Side-chain recognition between a nanobody and a bacterial cupin domain

The starting design is a 126-residue nanobody that rests its CDR2 and CDR3 loops against strands and neighbouring loops of a bacterial cupin type-2 domain-containing protein. All structures and outcomes here are computed, and none has been checked by experiment.

Target sequence: MDVVDVFEHRGEFFTVLQETTRSQTAVMTIAPGADAGPEERHEADQIIYVVEGEAAVRVGEKEHRARAGSLVTIAAGTRHHVRNTGRTPLFFVTVYAPPEY

Starting nanobody: QVQLVETGGGLVQPGGSLRLSCTASGFTFSNYAMRWVRQAPGKGLEWLSGILAITNATTYADSVKGRFTISRDNAKNTLYLQMNSLQPDDTAVYFCAAASRNSPVPLGSVEGLQYWGQGTQVTVSS

Computed backbone of the complex, before any changes:
């Protein structure tokens, strides 16, 4: 699908939305106090755009605070972890290049 | 109920070829990224290849790249593995496995896969 309304997928923990041979988009919704899963690393570059809420995003050894409007780049092979530090759901778009899921 | 059933295993001489099939039922096959995984005698699980649900893009483990080809036919709910240039160290039980595009299981992972077949034995010997 060429155009997707990400807000139709708010509340879904993880959903792949779009995919080409070069990139893949997904959304995640993380409950307050929860995280996006254990620390991981991907073979793809990952870009995160925070749509709603706030997050602590660890990239390598450094932790960053990301609120709505924040754009985060995680280079391929870098350990990272995302957790919801707010009191409302954390909703973000993520892009993997190349596709990961 | 969900089933994945592998067929096409058997005995083959070194350098030979086999084509494995995996027939799926009980779920919407086209929503699932599919994988081939093998287990050699006395060894752990080895991921071999995966095929994405949306684009059918494929990936391969280095150990099989250029020799094995994954494909799928969504109309027949069937996953395939064409195996060429087989060698004795390809001897294993071969499984198909599935995770949906709504599950954060990377295509190259053997962990977190929702559905597994019972496996089919492939033996490569002179």
């Amino acid at each position: 699908m060429d155009v997707v309304d990400v807000f139709e997928h708010r509340g879904e923990f993880f959903t792949v939305l779009q995919e080409t041979t070069r990139s893949q988009t997904a959304v995640m919704t993380i409950a307050p106090g929860a995280d996006a899963g254990p620390e991981e690393r991907h073979e793809a570059d990952q870009i995160i755009y925070v749509v709603e809420g706030e997050a602590a995003v660890r990239v390598g050894e450094k932790e960053h605070r990301a609120r709505a409007g924040s754009l985060v780049t995680i280079a391929a092979g870098t350990r990272h972890h995302v957790r919801n530090t707010g009191r409302t759901p954390l909703f973000f778009v993520t892009v993997y290049a190349p596709p990961e899921y | 109920q969900v089933q994945l059933v592998e067929t096409g295993g058997g005995l083959v001489q070194p350098g030979g070829s086999l084509r494995l099939s995996c027939t799926a039922s009980g779920f919407t096959f086209s929503n699932y990224a599919m994988r081939w995984v093998r287990q050699a005698p006395g060894k752990g699980l080895e991921w071999l290849s995966g095929i994405l649900a949306i684009t059918n893009a494929t990936t391969y483990a280095d150990s099989v790249k250029g020799r094995f080809t994954i494909s799928r036919d969504n109309a027949k709910n069937t996953l395939y593995l064409q195996m060429n240039s087989l060698q004795p160290d390809d001897t294993a039980v071969y499984f198909c496995a599935a995770a949906s595009r709504n599950s954060p299981v990377p295509l190259g992972s053997v962990e977190g896969l929702q559905y597994w077949g019972q496996g089919t034995q492939v033996t490569v010997s002179s």

Numbering runs sequentially along each chain and follows no antibody scheme. In CDR2, Leu52, Ile54 and Thr55 gather around the target's Glu19, with Thr55 hydrogen bonding to it. In CDR3, Arg101 and Leu107 pair backbone to backbone with the target's Val16 and Glu100, respectively. Between them, Asn102 hydrogen bonds to target Thr15, while Pro104 and Pro106 lie against target Phe14 and Tyr101. Each mutant is made from the best design so far and compared with it.

The first mutant, L52H, is flagged as a possible neutral change in predicted affinity. Leucine lies against the target's Glu19 and Pro99. Histidine keeps Glu19 but exchanges Pro99 for target Tyr101, hydrogen bonding to its backbone. The trade appears even, and leucine stays.

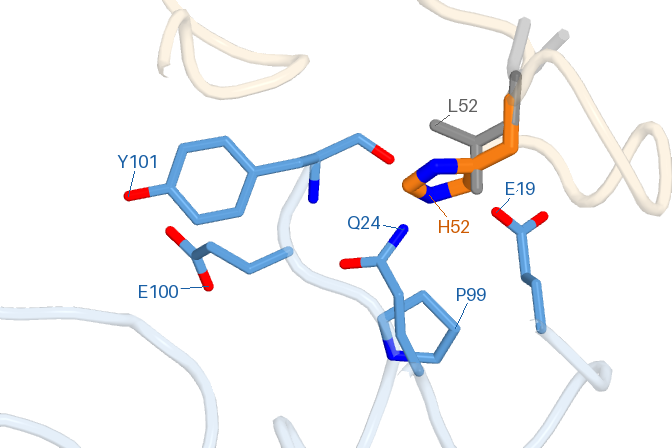
L52H near target Glu19, Pro99 and Tyr101, with the old side chain in gray, the new one in orange and target residues in blue. In every panel, a dashed line is a polar contact in that particular model; the text follows the consensus of the predictions, so the two can differ.

In a word, the prediction for N102W with P104Q is neutral. Tryptophan replaces the hydrogen bond to target Thr15 with packing. Glutamine keeps proline's contact with target Phe14 and also reaches the target's Tyr101 and the backbone of Ala36. The added contacts bring no net benefit, though one mutation could be masking the other, and neither is kept.

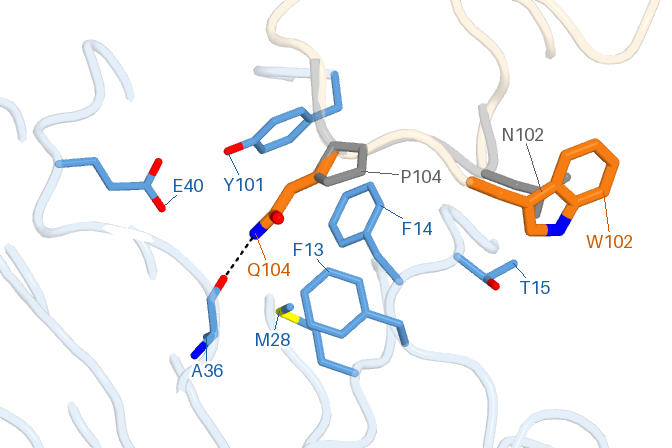
N102W and P104Q near target Phe14, Thr15, Ala36 and Tyr101.

L52K is worth a look because it impairs predicted binding. Lysine might seem a natural partner for the target's Glu19, yet the mutant cannot be placed reliably on the target. A charged group may be costly to bury where leucine met Glu19 and Pro99, but there are no dependable contacts to confirm this. Leucine again stays.

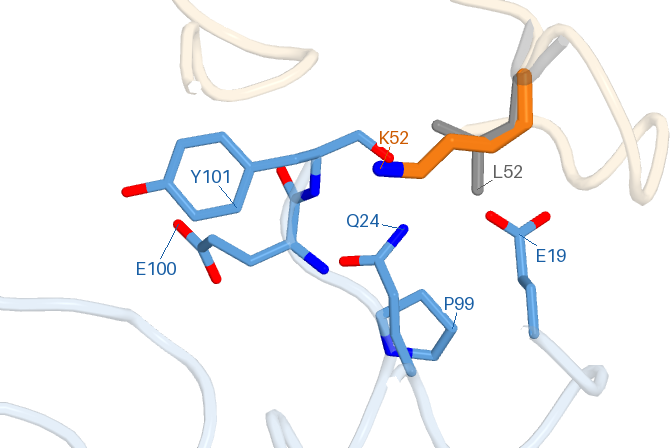
L52K laid onto the earlier design's pose, near target Glu19, Pro99 and Tyr101.

G108R seems to enhance predicted affinity. Glycine at this CDR3 position has no steady contact with the target, whereas arginine reaches Glu43 in a target loop, lying against it and forming a salt bridge. The long, positive side chain probably helps by engaging an acidic residue that was out of reach. Arg108 is carried forward.

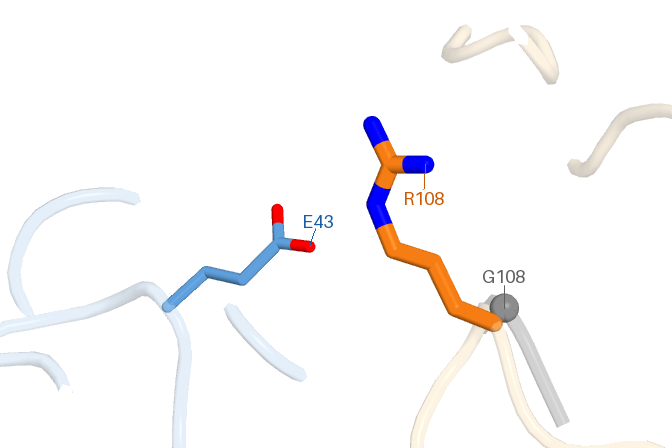
G108R with target Glu43.

The pair I54F and T55A registers as a possible gain in computed affinity. Both positions keep their packing and backbone hydrogen bonds with target Glu19, although alanine gives up the bond made by threonine's hydroxyl. Nearby, the binder's Ala53 gains a backbone hydrogen bond to Glu19, and its Ala57 meets target Thr21. CDR2 appears to settle more snugly, but the credit cannot be assigned to either mutation alone. Both are kept.

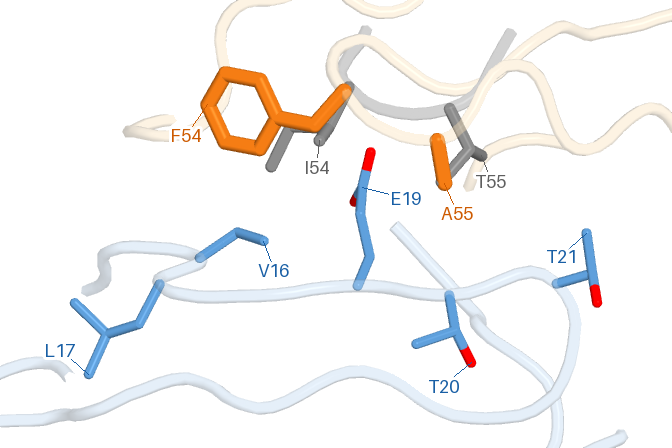
I54F and T55A near target Val16, Leu17, Glu19, Thr20 and Thr21.

The modelled effect of A55S is best summed up as neutral. Serine adds a side-chain hydrogen bond to target Glu19, while the binder's Ala53 loses its backbone bond to the same residue. One bond plausibly offsets the other, and alanine remains.

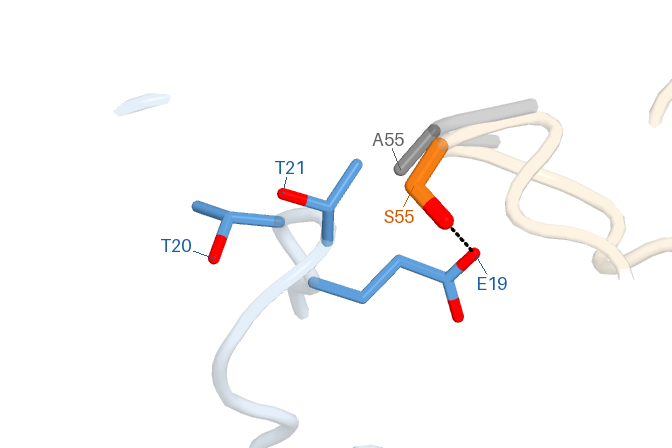
A55S near target Glu19, Thr20 and Thr21.

N102Y deserves attention because it improves predicted binding. Asparagine's hydrogen bond to target Thr15 gives way to packing by tyrosine. A flat ring can cover an exposed strand residue, which may be worth more than a hydrogen bond that competes with water. Tryptophan made a similar contact without a gain, but it is bulkier and was accompanied by P104Q. Tyr102 joins the best design so far.

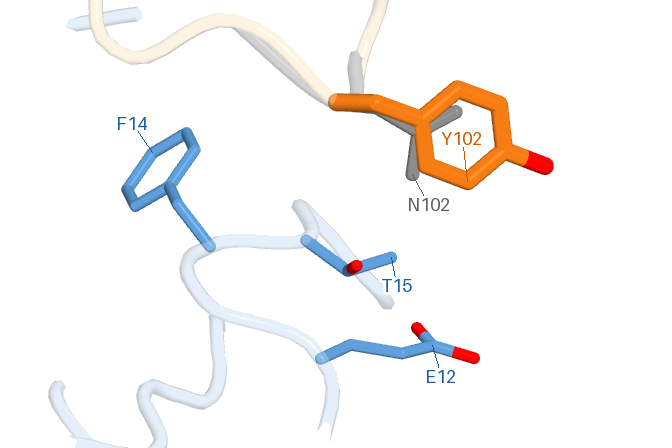
N102Y near target Glu12, Phe14 and Thr15.

Y102L seems to diminish predicted affinity sharply. Where tyrosine lies against target Thr15, leucine finds no lasting contact. Hydrophobic character alone is apparently not enough, and the reach and shape of the ring may be what count. Tyrosine is retained.

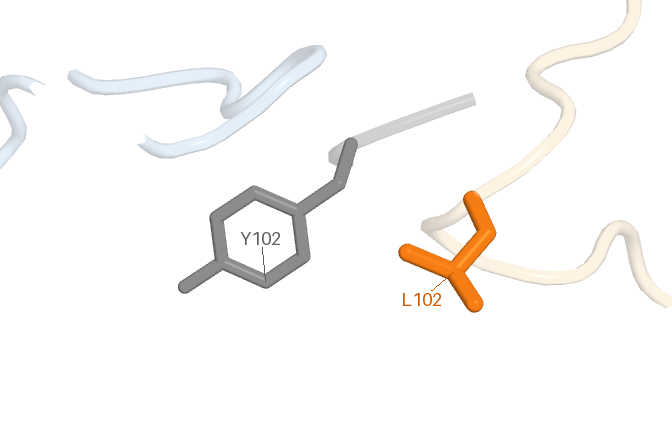
Y102L, with the earlier binder laid onto the new pose.

A55L is flagged for a possible loss of predicted affinity. Leucine keeps alanine's backbone hydrogen bond to target Glu19 and its packing against Glu19 and Thr20, so the contacts do not explain the result. Since serine is tolerated, the position may simply prefer a small residue. Alanine stays.

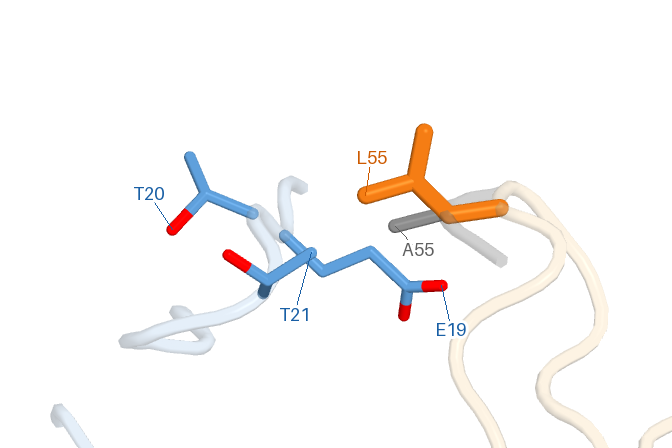
A55L near target Glu19, Thr20 and Thr21.

Put briefly, the prediction for R101S is far worse. In the best design so far, Arg101 holds the backbone of target Val16 through both its own backbone and its side chain. With serine, no trustworthy binding arrangement emerges. Serine could in principle make the same backbone bond, which suggests that the arginine side chain helps secure the pairing. The mutation is dropped.

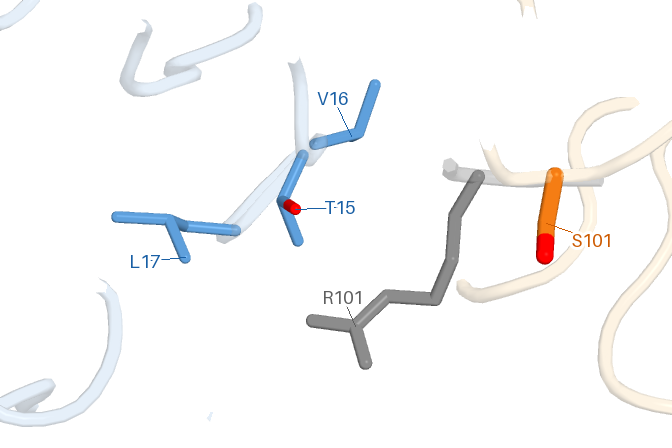
R101S near target Thr15, Val16 and Leu17.

R101Y merits a look because it severely impairs predicted binding. This mutant also leaves the nanobody's placement uncertain, so no new contacts can be described. A large side chain serves no better than a small one, implying that the grip on target Val16 depends on arginine's particular reach and hydrogen bond donors. Arginine remains.

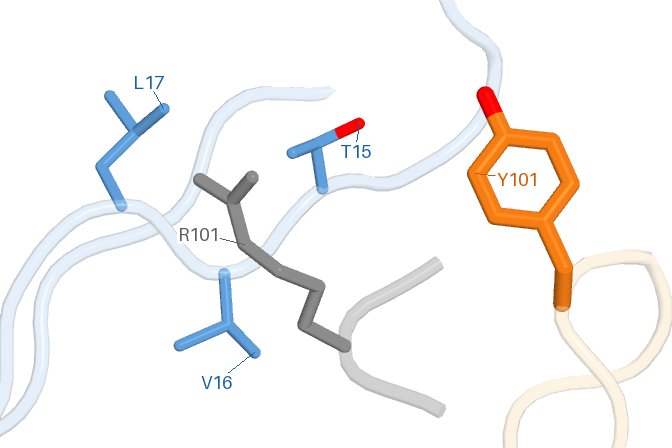
The binder's R101Y laid onto the earlier design's pose, near target Thr15, Val16 and Leu17.

L52G appears to enhance modelled affinity. Leucine's packing against target Glu19 and Pro99 disappears, and glycine only grazes the target's Glu19 and Tyr101. The rest of CDR2 adjusts: Asn56 now lies against Glu19 and hydrogen bonds to it through backbone and side chain, while Ala55 loses its packing with target Glu19 and Thr20, and Ala57 leaves target Thr21. Removing the side chain probably gives the loop the room or flexibility to close around Glu19 differently, which histidine and lysine would not offer. Gly52 is carried forward.

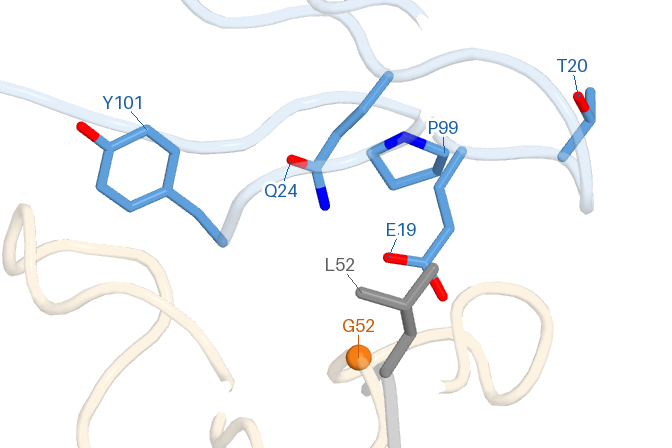
L52G near target Glu19, Thr20, Pro99 and Tyr101.

N56F registers as possibly making no difference to predicted affinity. Phenylalanine loses asparagine's side-chain hydrogen bond to the backbone of target Glu19. It keeps the bond from its own backbone, however, and extends the packing from target Glu19 and Thr20 to Thr21. The extra surface may compensate for the lost bond. Asparagine stays.

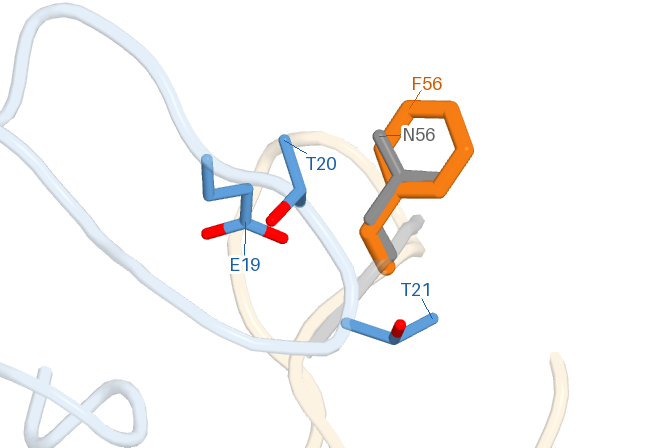
N56F near target Glu19, Thr20 and Thr21.

In a word, the computed outcome of F54S is worse. Phe54 by now lies along the target strand from Val16 to Glu19. Serine touches only Glu19, and although it hydrogen bonds there, the binder's Ala55 loses its backbone bond to that residue. Broad coverage of the strand seems more useful than a small polar contact, and phenylalanine is kept.

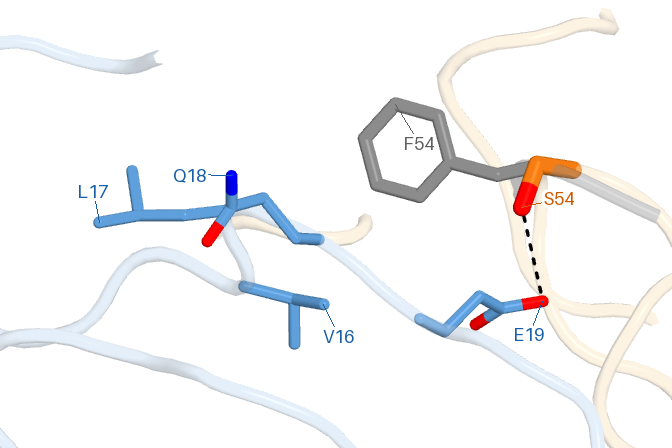
F54S near target Val16, Leu17, Gln18 and Glu19.

F54M with Y102A is of interest because it weakens predicted binding. Methionine still covers target Leu17 to Glu19 but misses Val16, and the binder's Arg101 also stops packing against Val16. Alanine merely brushes target Phe14 and Thr15, in place of tyrosine's firm contact with Thr15. The loss of either ring could be responsible, and neither mutation is kept.

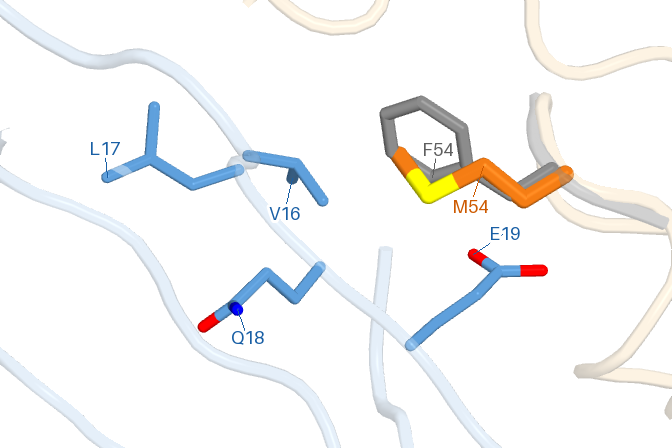
F54M near target Val16, Leu17, Gln18 and Glu19.

R101Q with P104G seems to diminish predicted affinity greatly. Glutamine only skims target Phe14 to Val16, without arginine's hydrogen bonds, and glycine gives up proline's packing against target Phe13 and Phe14. Over in CDR2, Ala55 loses its backbone bond to target Glu19. The other substitutions of Arg101 suggest that its loss could suffice, though exchanging rigid proline for flexible glycine may contribute. Both mutations are discarded.

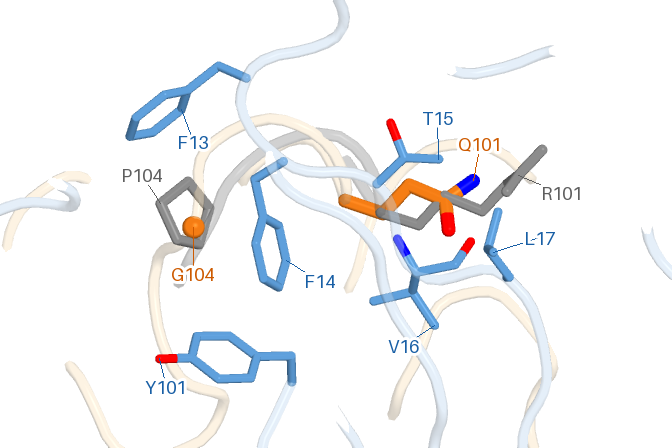
R101Q and P104G near target Phe13, Phe14, Thr15, Val16 and Tyr101.

The best design overall carries L52G, I54F, T55A, N102Y and G108R. It is predicted to bind far better than the start, and its interface is modelled with confidence.

Final nanobody: QVQLVETGGGLVQPGGSLRLSCTASGFTFSNYAMRWVRQAPGKGLEWLSGIGAFANATTYADSVKGRFTISRDNAKNTLYLQMNSLQPDDTAVYFCAAASRYSPVPLRSVEGLQYWGQGTQVTVSS

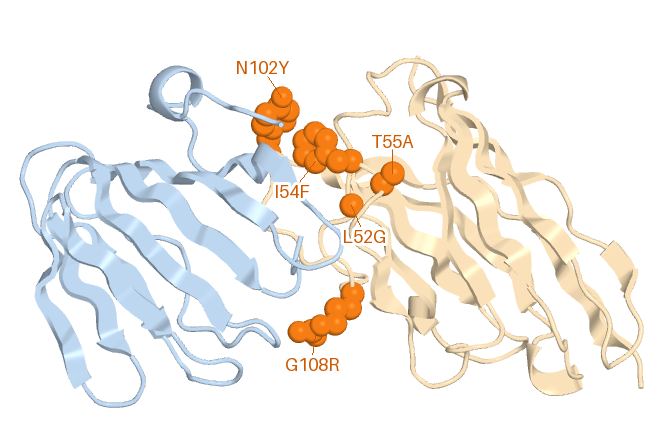
The whole final complex, with the target in pale blue, the binder in pale orange and the side chains that differ from the start as orange spheres.

The predictions favour a binder that holds the target strand from Phe14 to Glu19 with both loops. In CDR3, they favour arginine at 101 to bond with the backbone of target Val16, tyrosine at 102 to cover target Thr15, and arginine at 108, which in the final design forms salt bridges with target Glu43 and Glu100. The binder's Pro104, Pro106 and Leu107 complete this surface against the target's Phe13, Phe14, Glu100 and Tyr101, although none is tested on its own.

In CDR2, the favoured arrangement turns the backbone of residues 54 to 57 toward target Glu19, with glycine at 52, phenylalanine at 54 to span the strand, and a small residue at 55. Position 56 accepts either asparagine or phenylalanine. The predictions argue against lysine at 52, serine at 54, leucine at 55 or 102, and every tested replacement of Arg101. Across both loops, they give little reward for a new hydrogen bond that comes at the price of another contact.